# Recognition of an S1 motif domain by a nanobody

The target is the S1 motif domain of small ribosomal subunit protein bS1 from *Rhodopseudomonas palustris*.

Target sequence: NEKVFGVIFNQVKGGFTVDLDGAVAFLPRSQVDIRPIRDVAPLMNNSQPFQILKMDRRRGNIVVSRR

Starting nanobody, numbered sequentially along its chain: QVQLQESGGGLVQAGGSLRLSCAASGNVLKRYQMGWYRQAPGKERELVASIIVSDTAKYADSVKGRFTISRDNAKNTVYLQMNSLKPEDTAVYYCAALHYGYNEEKGRLVPVTGYWGQGTQVTVSS

Computed backbone of the complex, before any changes:
């Protein structure tokens, strides 16, 4: 239920990279919006709230959602 | 195509300062985490400083308080301001753009082939 602010900055296979104030997280494409989004360009490089879905500091694994 | 070109290296006396520049092609600074690395003769390349799109910077312990990484998105350029230089700072300095891929089997982002400049020599004399 926690929200964090981040910036989508690059596209990778299966989704996007998100900058969470210096930490890099993965945003799966299905987690961008509840609806399919055709053009993600307006979402890039803008600070937005995300919900953390998975966080494993030992592996450096952070997964977020924008839904 | 990502292309990176460093400049600003040279010979300087201990205690002196240099500012390195890294000119990047295209929209690299908006899409990649950027870093400065260095490699002294006979040693492995090591991270000196990195900066991500949020402008959050990280530094190696050996350079904290002396070096500052910054960027100018309008000029598509990353800088490394190096103050209070020491002979042990002597190395070839490289600009790098980090690239990531999502590994579904591991469930996490993993580094993939990054992009590197050709390097610029910094020599600090006693």

All structures and binding outcomes here are computed predictions rather than experimental measurements.

## Mutant 1

Together, R31K, I52V and R108I are expected to hurt binding. In the starting design, the first incumbent, CDR1's Arg31 hydrogen-bonds to target Asn10 and Asn45 and leans on Met44. Ile52 in CDR2 rests against target Phe9 and Asp19, and Arg108 in CDR3 against Asn61. The mutant has no reliable pose, leaving the cause unresolved, and the incumbent stays.

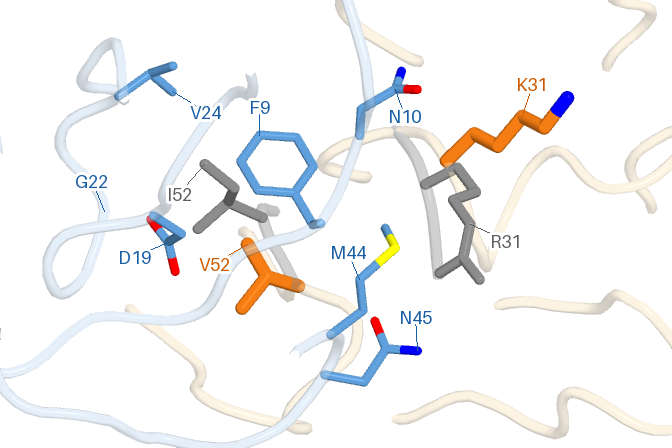
R31K and I52V near target Phe9, Asn10, Asp19 and Asn45, with old side chains gray, new ones orange and target residues blue. Only one of the repeated predictions is pictured each time, with dashes for its possible hydrogen bonds; only those that persist from model to model count as bonds in the text.

## Mutant 2

With Y32I, Y102F and R108S, computed binding goes down sharply. Binder Tyr32 only grazes target Phe9 and Asn10, whereas Tyr102 lies against Phe26 and Arg108 against Asn61. Phenylalanine keeps the ring at 102, but serine gives up arginine's reach. Without a dependable pose, the edits cannot be judged separately.

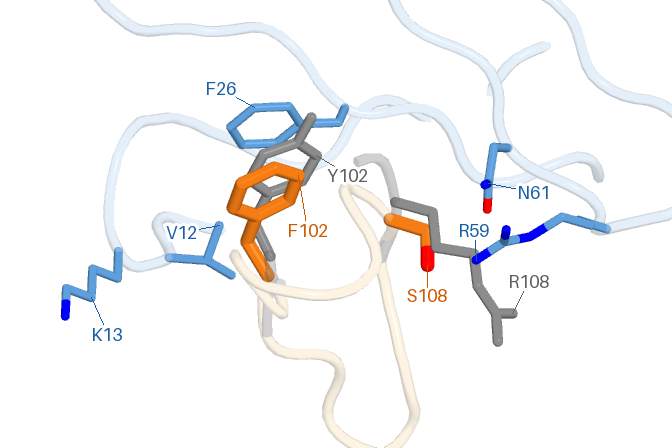
Y102F and R108S near target Phe26, Arg59 and Asn61.

## Mutant 3

The pair R31S and I52V is computed to be strongly unfavorable, and no convincing complex emerges. The larger penalty than in mutant 1 may reflect serine being too short to replace Arg31 at target Met44 and Asn45, although the mutants also differ at 108.

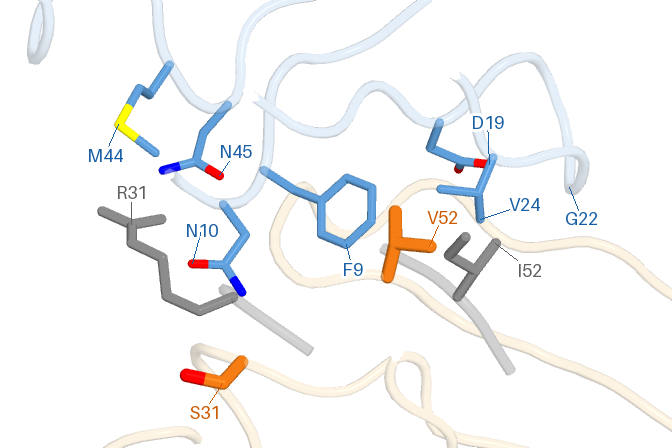
R31S and I52V near target Phe9, Asn10, Asp19 and Asn45.

## Mutant 4

Q33V and T56V make the modelled interaction stronger, and both pass into the new incumbent. Binder Val33, like the glutamine before it, just brushes target Phe9 and Val24. In CDR2, Val56 gives up threonine's hydrogen bond and packing with target Asp21 but stays against Gly22. Nonpolar side chains may suit these surroundings, though the contacts do not explain the gain.

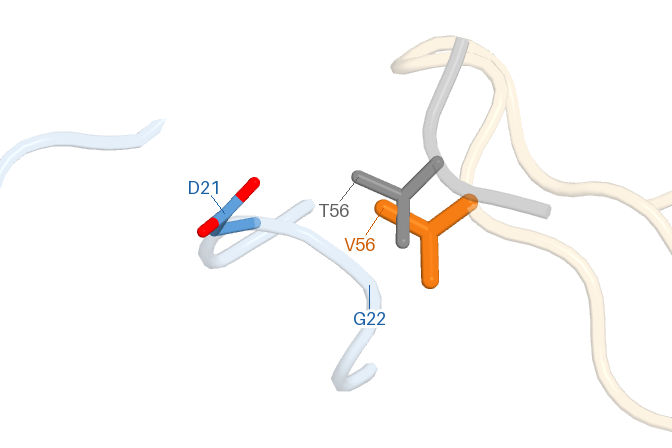
T56V beside target Asp21 and Gly22.

## Mutant 5

The mutant with I52S, S54T and E105D is expected to be a stronger binder and becomes the incumbent. Ser52 trades isoleucine's packing on target Asp19 and Gly22 for a hydrogen bond to Asp19. Thr54 keeps serine's backbone and side-chain bonds to Asp19 and adds packing there and on Val7. Position 105, in CDR3, makes no lasting contact either way.

Elsewhere, the binder's Val53 backbone also bonds to Asp19, Tyr100 meets target Val24, and Arg108 meets Arg59. Surrounding the carboxylate with hydrogen-bond donors plausibly drives the gain.

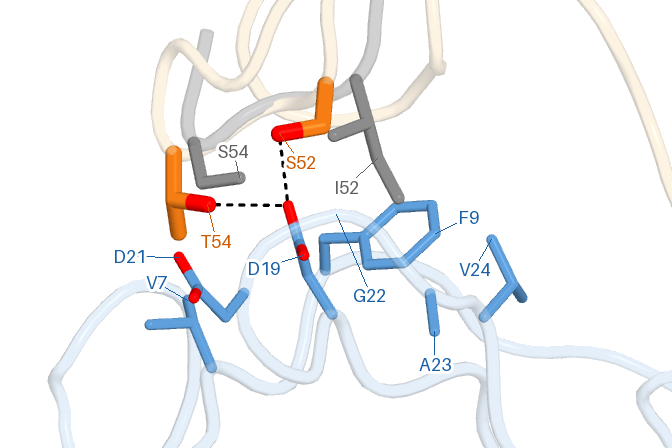
S54T and I52S near target Val7, Phe9 and Asp19.

## Mutant 6

On introducing K30N and L109D, computed binding falls steeply. The incumbent's Lys30 bonds to target Asn45 through its backbone, which asparagine could also do. Leu109 in CDR3 covers target Thr17, Val24, Ala25 and Phe26, a largely nonpolar strand surface where burying a carboxylate should be costly. No trustworthy pose is available to confirm this.

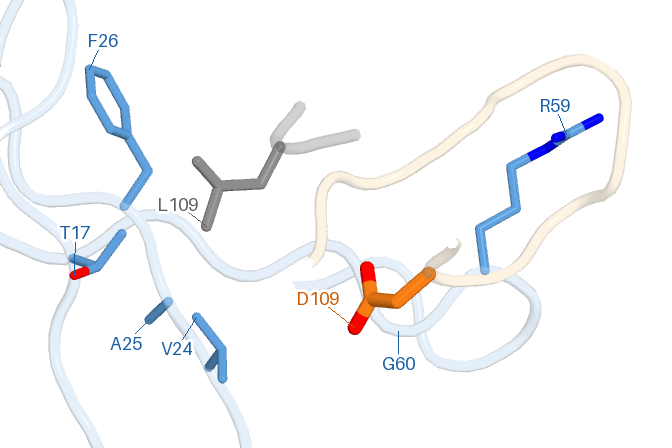
L109D, laid onto the incumbent's pose, near target Thr17, Val24, Ala25 and Phe26.

## Mutant 7

K58Q, Y100E and R108T are expected to hurt greatly. Binder Lys58 scarcely reaches target Gly22, Tyr100 rests on Val24, and Arg108 lies against Arg59 and Asn61. Threonine removes a like-charge pairing with Arg59, but glutamate swaps a ring for a charge beside a nonpolar residue, possibly the greater cost. The mutant's placement is uncertain.

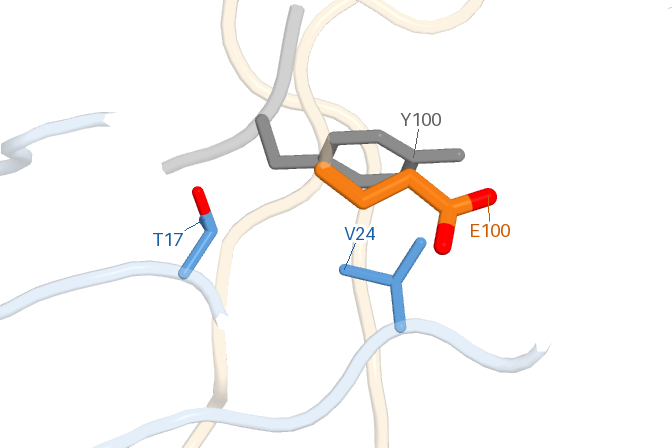
Y100E, laid onto the incumbent's pose, near target Thr17 and Val24.

## Mutant 8

T54S, H99D and D105R leave computed binding about level, so the incumbent stands. Binder Ser54 loses packing on target Val7 and Asp19 but retains both hydrogen bonds, suggesting that these matter more than threonine's methyl group. Asp99 drops histidine's faint contact with target Asn10 and Val12, while position 105 stays clear of the target despite its reversed charge.

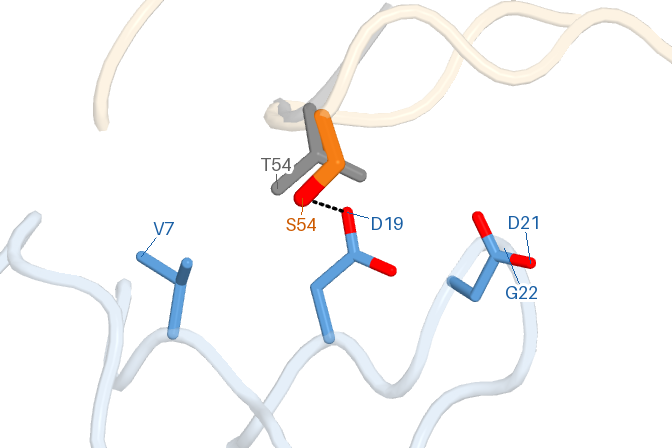
T54S near target Val7 and Asp19.

## Mutant 9

With R31H and L109R, the modelled interaction gets much weaker and no credible pose remains. Histidine lacks the reach of binder Arg31, which spans target Asn10, Met44 and Asn45. Arginine at 109 would bring a charge to the Val24 and Phe26 surface, probably another poor substitute for leucine.

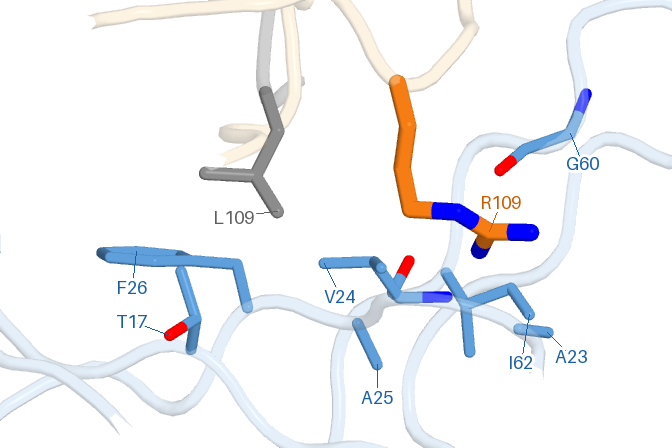
L109R, laid onto the incumbent's pose, near target Thr17, Val24 and Phe26.

## Mutant 10

Combining Y32L, S52D and V53I is computed to be highly unfavorable. Binder Tyr32 is peripheral, but Ser52 bonds to target Asp19, and Val53 bonds there through its backbone while touching Phe9. Aspartate at 52 would set two negative charges together, and isoleucine might crowd the site. Both are inferences, since the pose is unreliable.

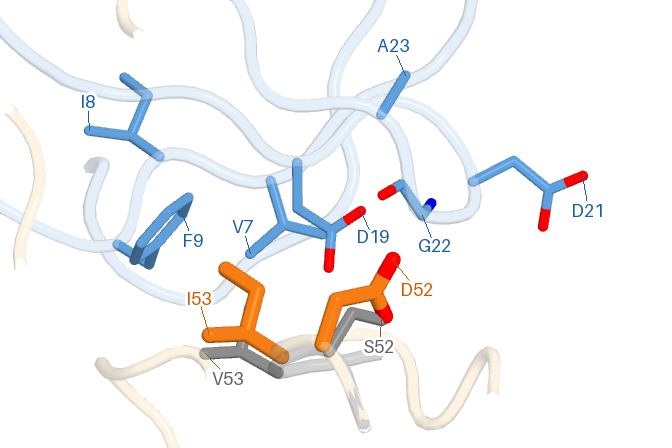
V53I and S52D, laid onto the incumbent's pose, near target Phe9 and Asp19.

## Mutant 11

K58Q with Y100D is expected to give a far weaker binder, with no well-defined pose. As in mutant 7, an acid replaces the ring on target Val24, this time with binder Arg108 intact. Losing Tyr100 is the likelier cause, given how little Lys58 touches Gly22, but K58Q is present both times.

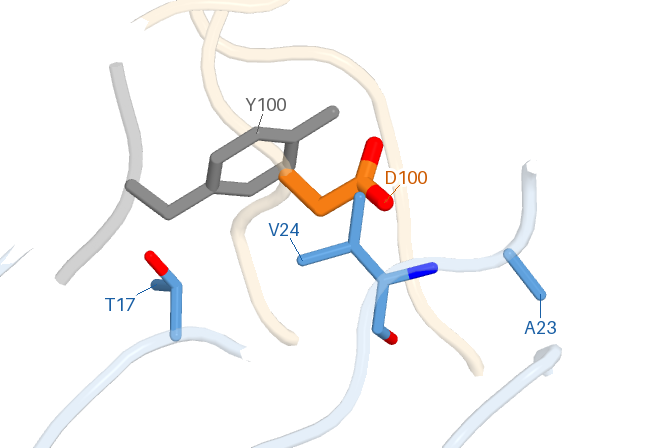
Y100D, laid onto the incumbent's pose, near target Thr17 and Val24.

## Mutant 12

Computed binding drops heavily with V53F, G107I and L109Y. All three add bulk at contact points: binder Val53 at target Phe9 and Asp19, Gly107 at its backbone bond to Asn61, and Leu109 on the Val24 to Phe26 strand. Crowding is plausible, though the mutant cannot be placed with confidence.

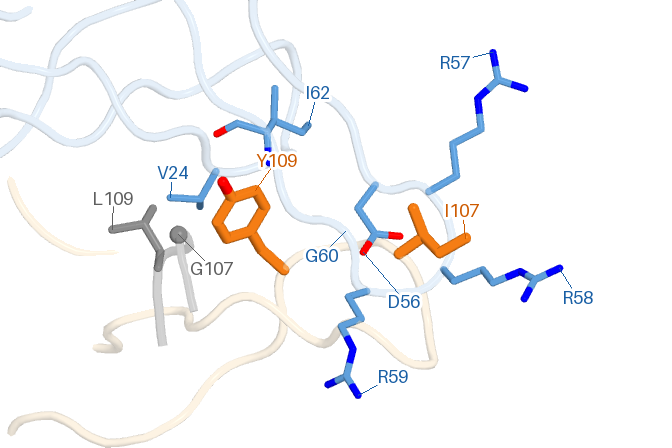
L109Y and G107I, laid onto the incumbent's pose, near target Val24, Arg59 and Gly60.

## Mutant 13

Y32E, V53I and L109F make the modelled interaction far weaker. Glutamate puts a charge where binder Tyr32 skims target Phe9 and Asn10. The other edits stay hydrophobic but enlarge side chains that fit against target Phe9 and Phe26, respectively. Shape may matter as much as polarity, although no firm pose shows it.

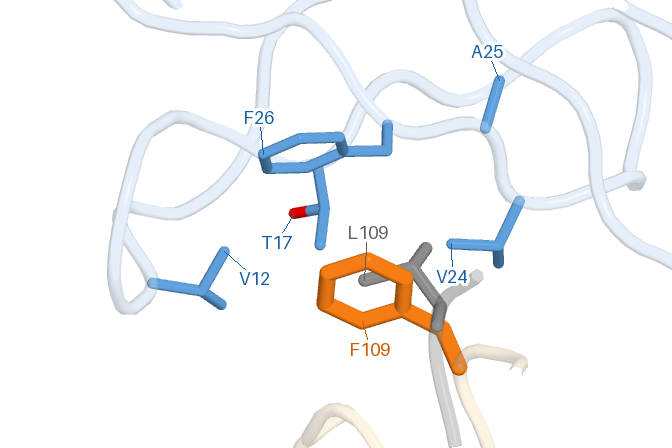
L109F near target Thr17, Val24 and Phe26.

## Mutant 14

D55G, P111I and G114I are expected to help, and the incumbent acquires all three. None of these positions, 55 in CDR2 and the others in CDR3, touches the target steadily before or after. Binder Val33 loses contact with target Phe9, and Arg108 with Arg59. The contacts offer no clear explanation; altered loop shape or less negative charge near target Asp19 and Asp21 might contribute.

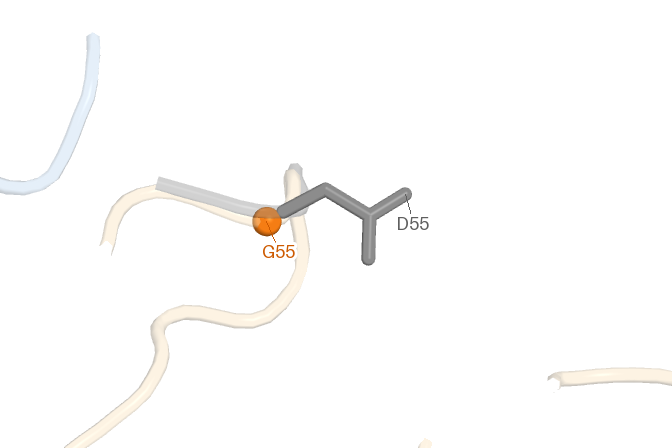
D55G, with no target residue close enough to be drawn.

## Mutant 15

K30G, R31L and T54H are computed to be very unfavorable. Binder Gly30 loses the backbone bond to target Asn45 and only grazes Phe9. Leu31 holds on to Asn10 but releases Met44 and Asn45. His54 keeps the Val7 contact and both bonds to Asp19, though not the packing there. CDR1's detachment from the target's Met44 and Asn45 loop seems the main loss.

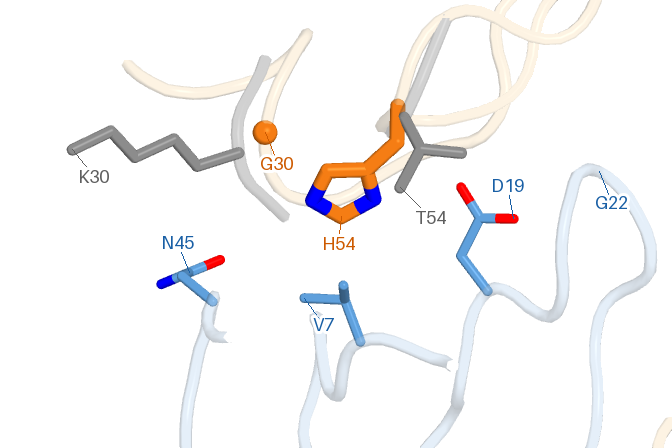
T54H and K30G near target Val7, Asp19 and Asn45.

## Mutant 16

With R31S, Y100W and L109F, the mutant is expected to be a much weaker binder. Of arginine's contacts, binder Ser31 keeps only the backbone bond to target Asn10. Trp100 still covers Val24, and Phe109 gains Val12 but loses Ala25. Binder Tyr102 leaves target Phe26, and Arg108 returns to Arg59. The larger rings may shift CDR3 while serine loosens CDR1.

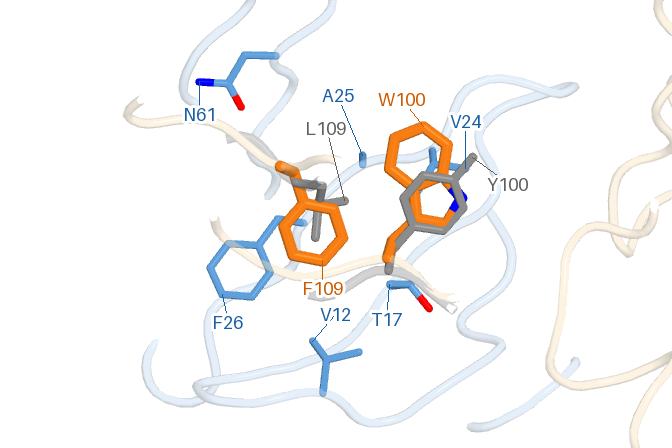
L109F and Y100W near target Val12, Val24 and Phe26.

## Mutant 17

After K30R and Y102W, computed binding is essentially unchanged, and neither edit is kept. Binder Arg30 preserves the backbone bond to target Asn45. Trp102 stays on Phe26 and reaches Val63, while Arg31 slips off Met44. Both positions appear to tolerate these conservative replacements.

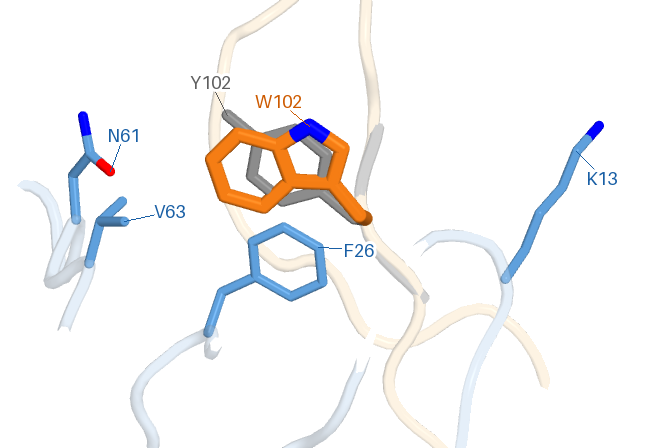
Y102W near target Phe26 and Val63.

## Mutant 18

V56G, H99D and I111P send computed binding far down, so the incumbent remains. Binder Gly56 loses valine's packing on target Asp21 and Gly22, barely reaching the latter. Asp99 only brushes Asn10, and the restored Pro111 makes no steady contact. Because mutant 8 tolerated H99D, lost packing at 56 or a loop effect at 111 seems more likely responsible.

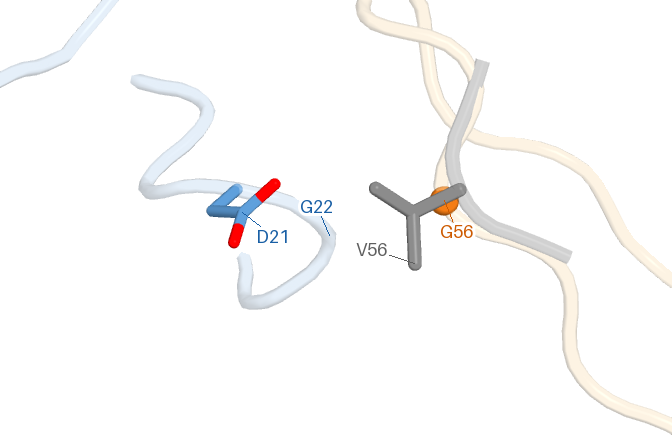
V56G beside target Asp21 and Gly22.

## What this target wants from a binder

The best design is mutant 14, carrying Q33V, I52S, S54T, D55G, T56V, E105D, P111I and G114I. It is predicted to bind far more strongly than the start, with moderate confidence in the modelled interface.

Final sequence: QVQLQESGGGLVQAGGSLRLSCAASGNVLKRYVMGWYRQAPGKERELVASISVTGVAKYADSVKGRFTISRDNAKNTVYLQMNSLKPEDTAVYYCAALHYGYNEDKGRLVIVTIYWGQGTQVTVSS

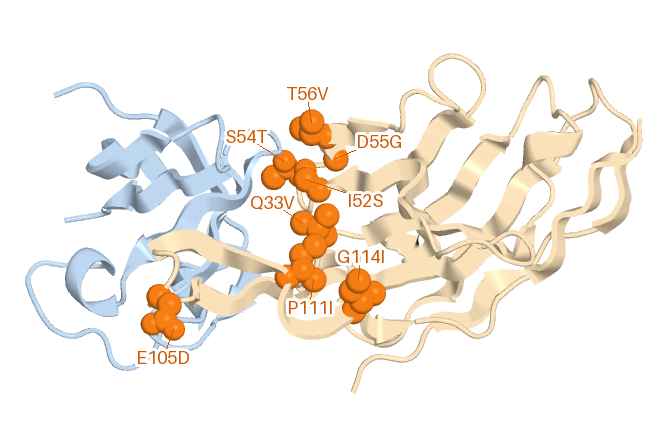
The final complex, with the target pale blue, the binder pale orange and side chains that differ from the start as orange spheres.

Because edits always came in groups, individual preferences are inferred. In CDR1, the predictions favor the long, polar Arg31 across target Asn10, Met44 and Asn45, with lysine or arginine at 30. In CDR2, they favor small hydroxyl side chains around target Asp19: serine at 52 and threonine or serine at 54. Compact valines at 53 and 56 meet Phe9 and the Asp21 and Gly22 loop.

In CDR3, they favor Leu109 on target Thr17, Val24, Ala25 and Phe26, flanked by Tyr100 on Val24 and tyrosine or tryptophan at 102 on Phe26. Gly107 and Arg108 meet Asn61. The models argue against acids at binder positions 52 and 100, charges or aromatic rings at 109, extra bulk at 53, shorter side chains at 31, and glycine at 30 or 56.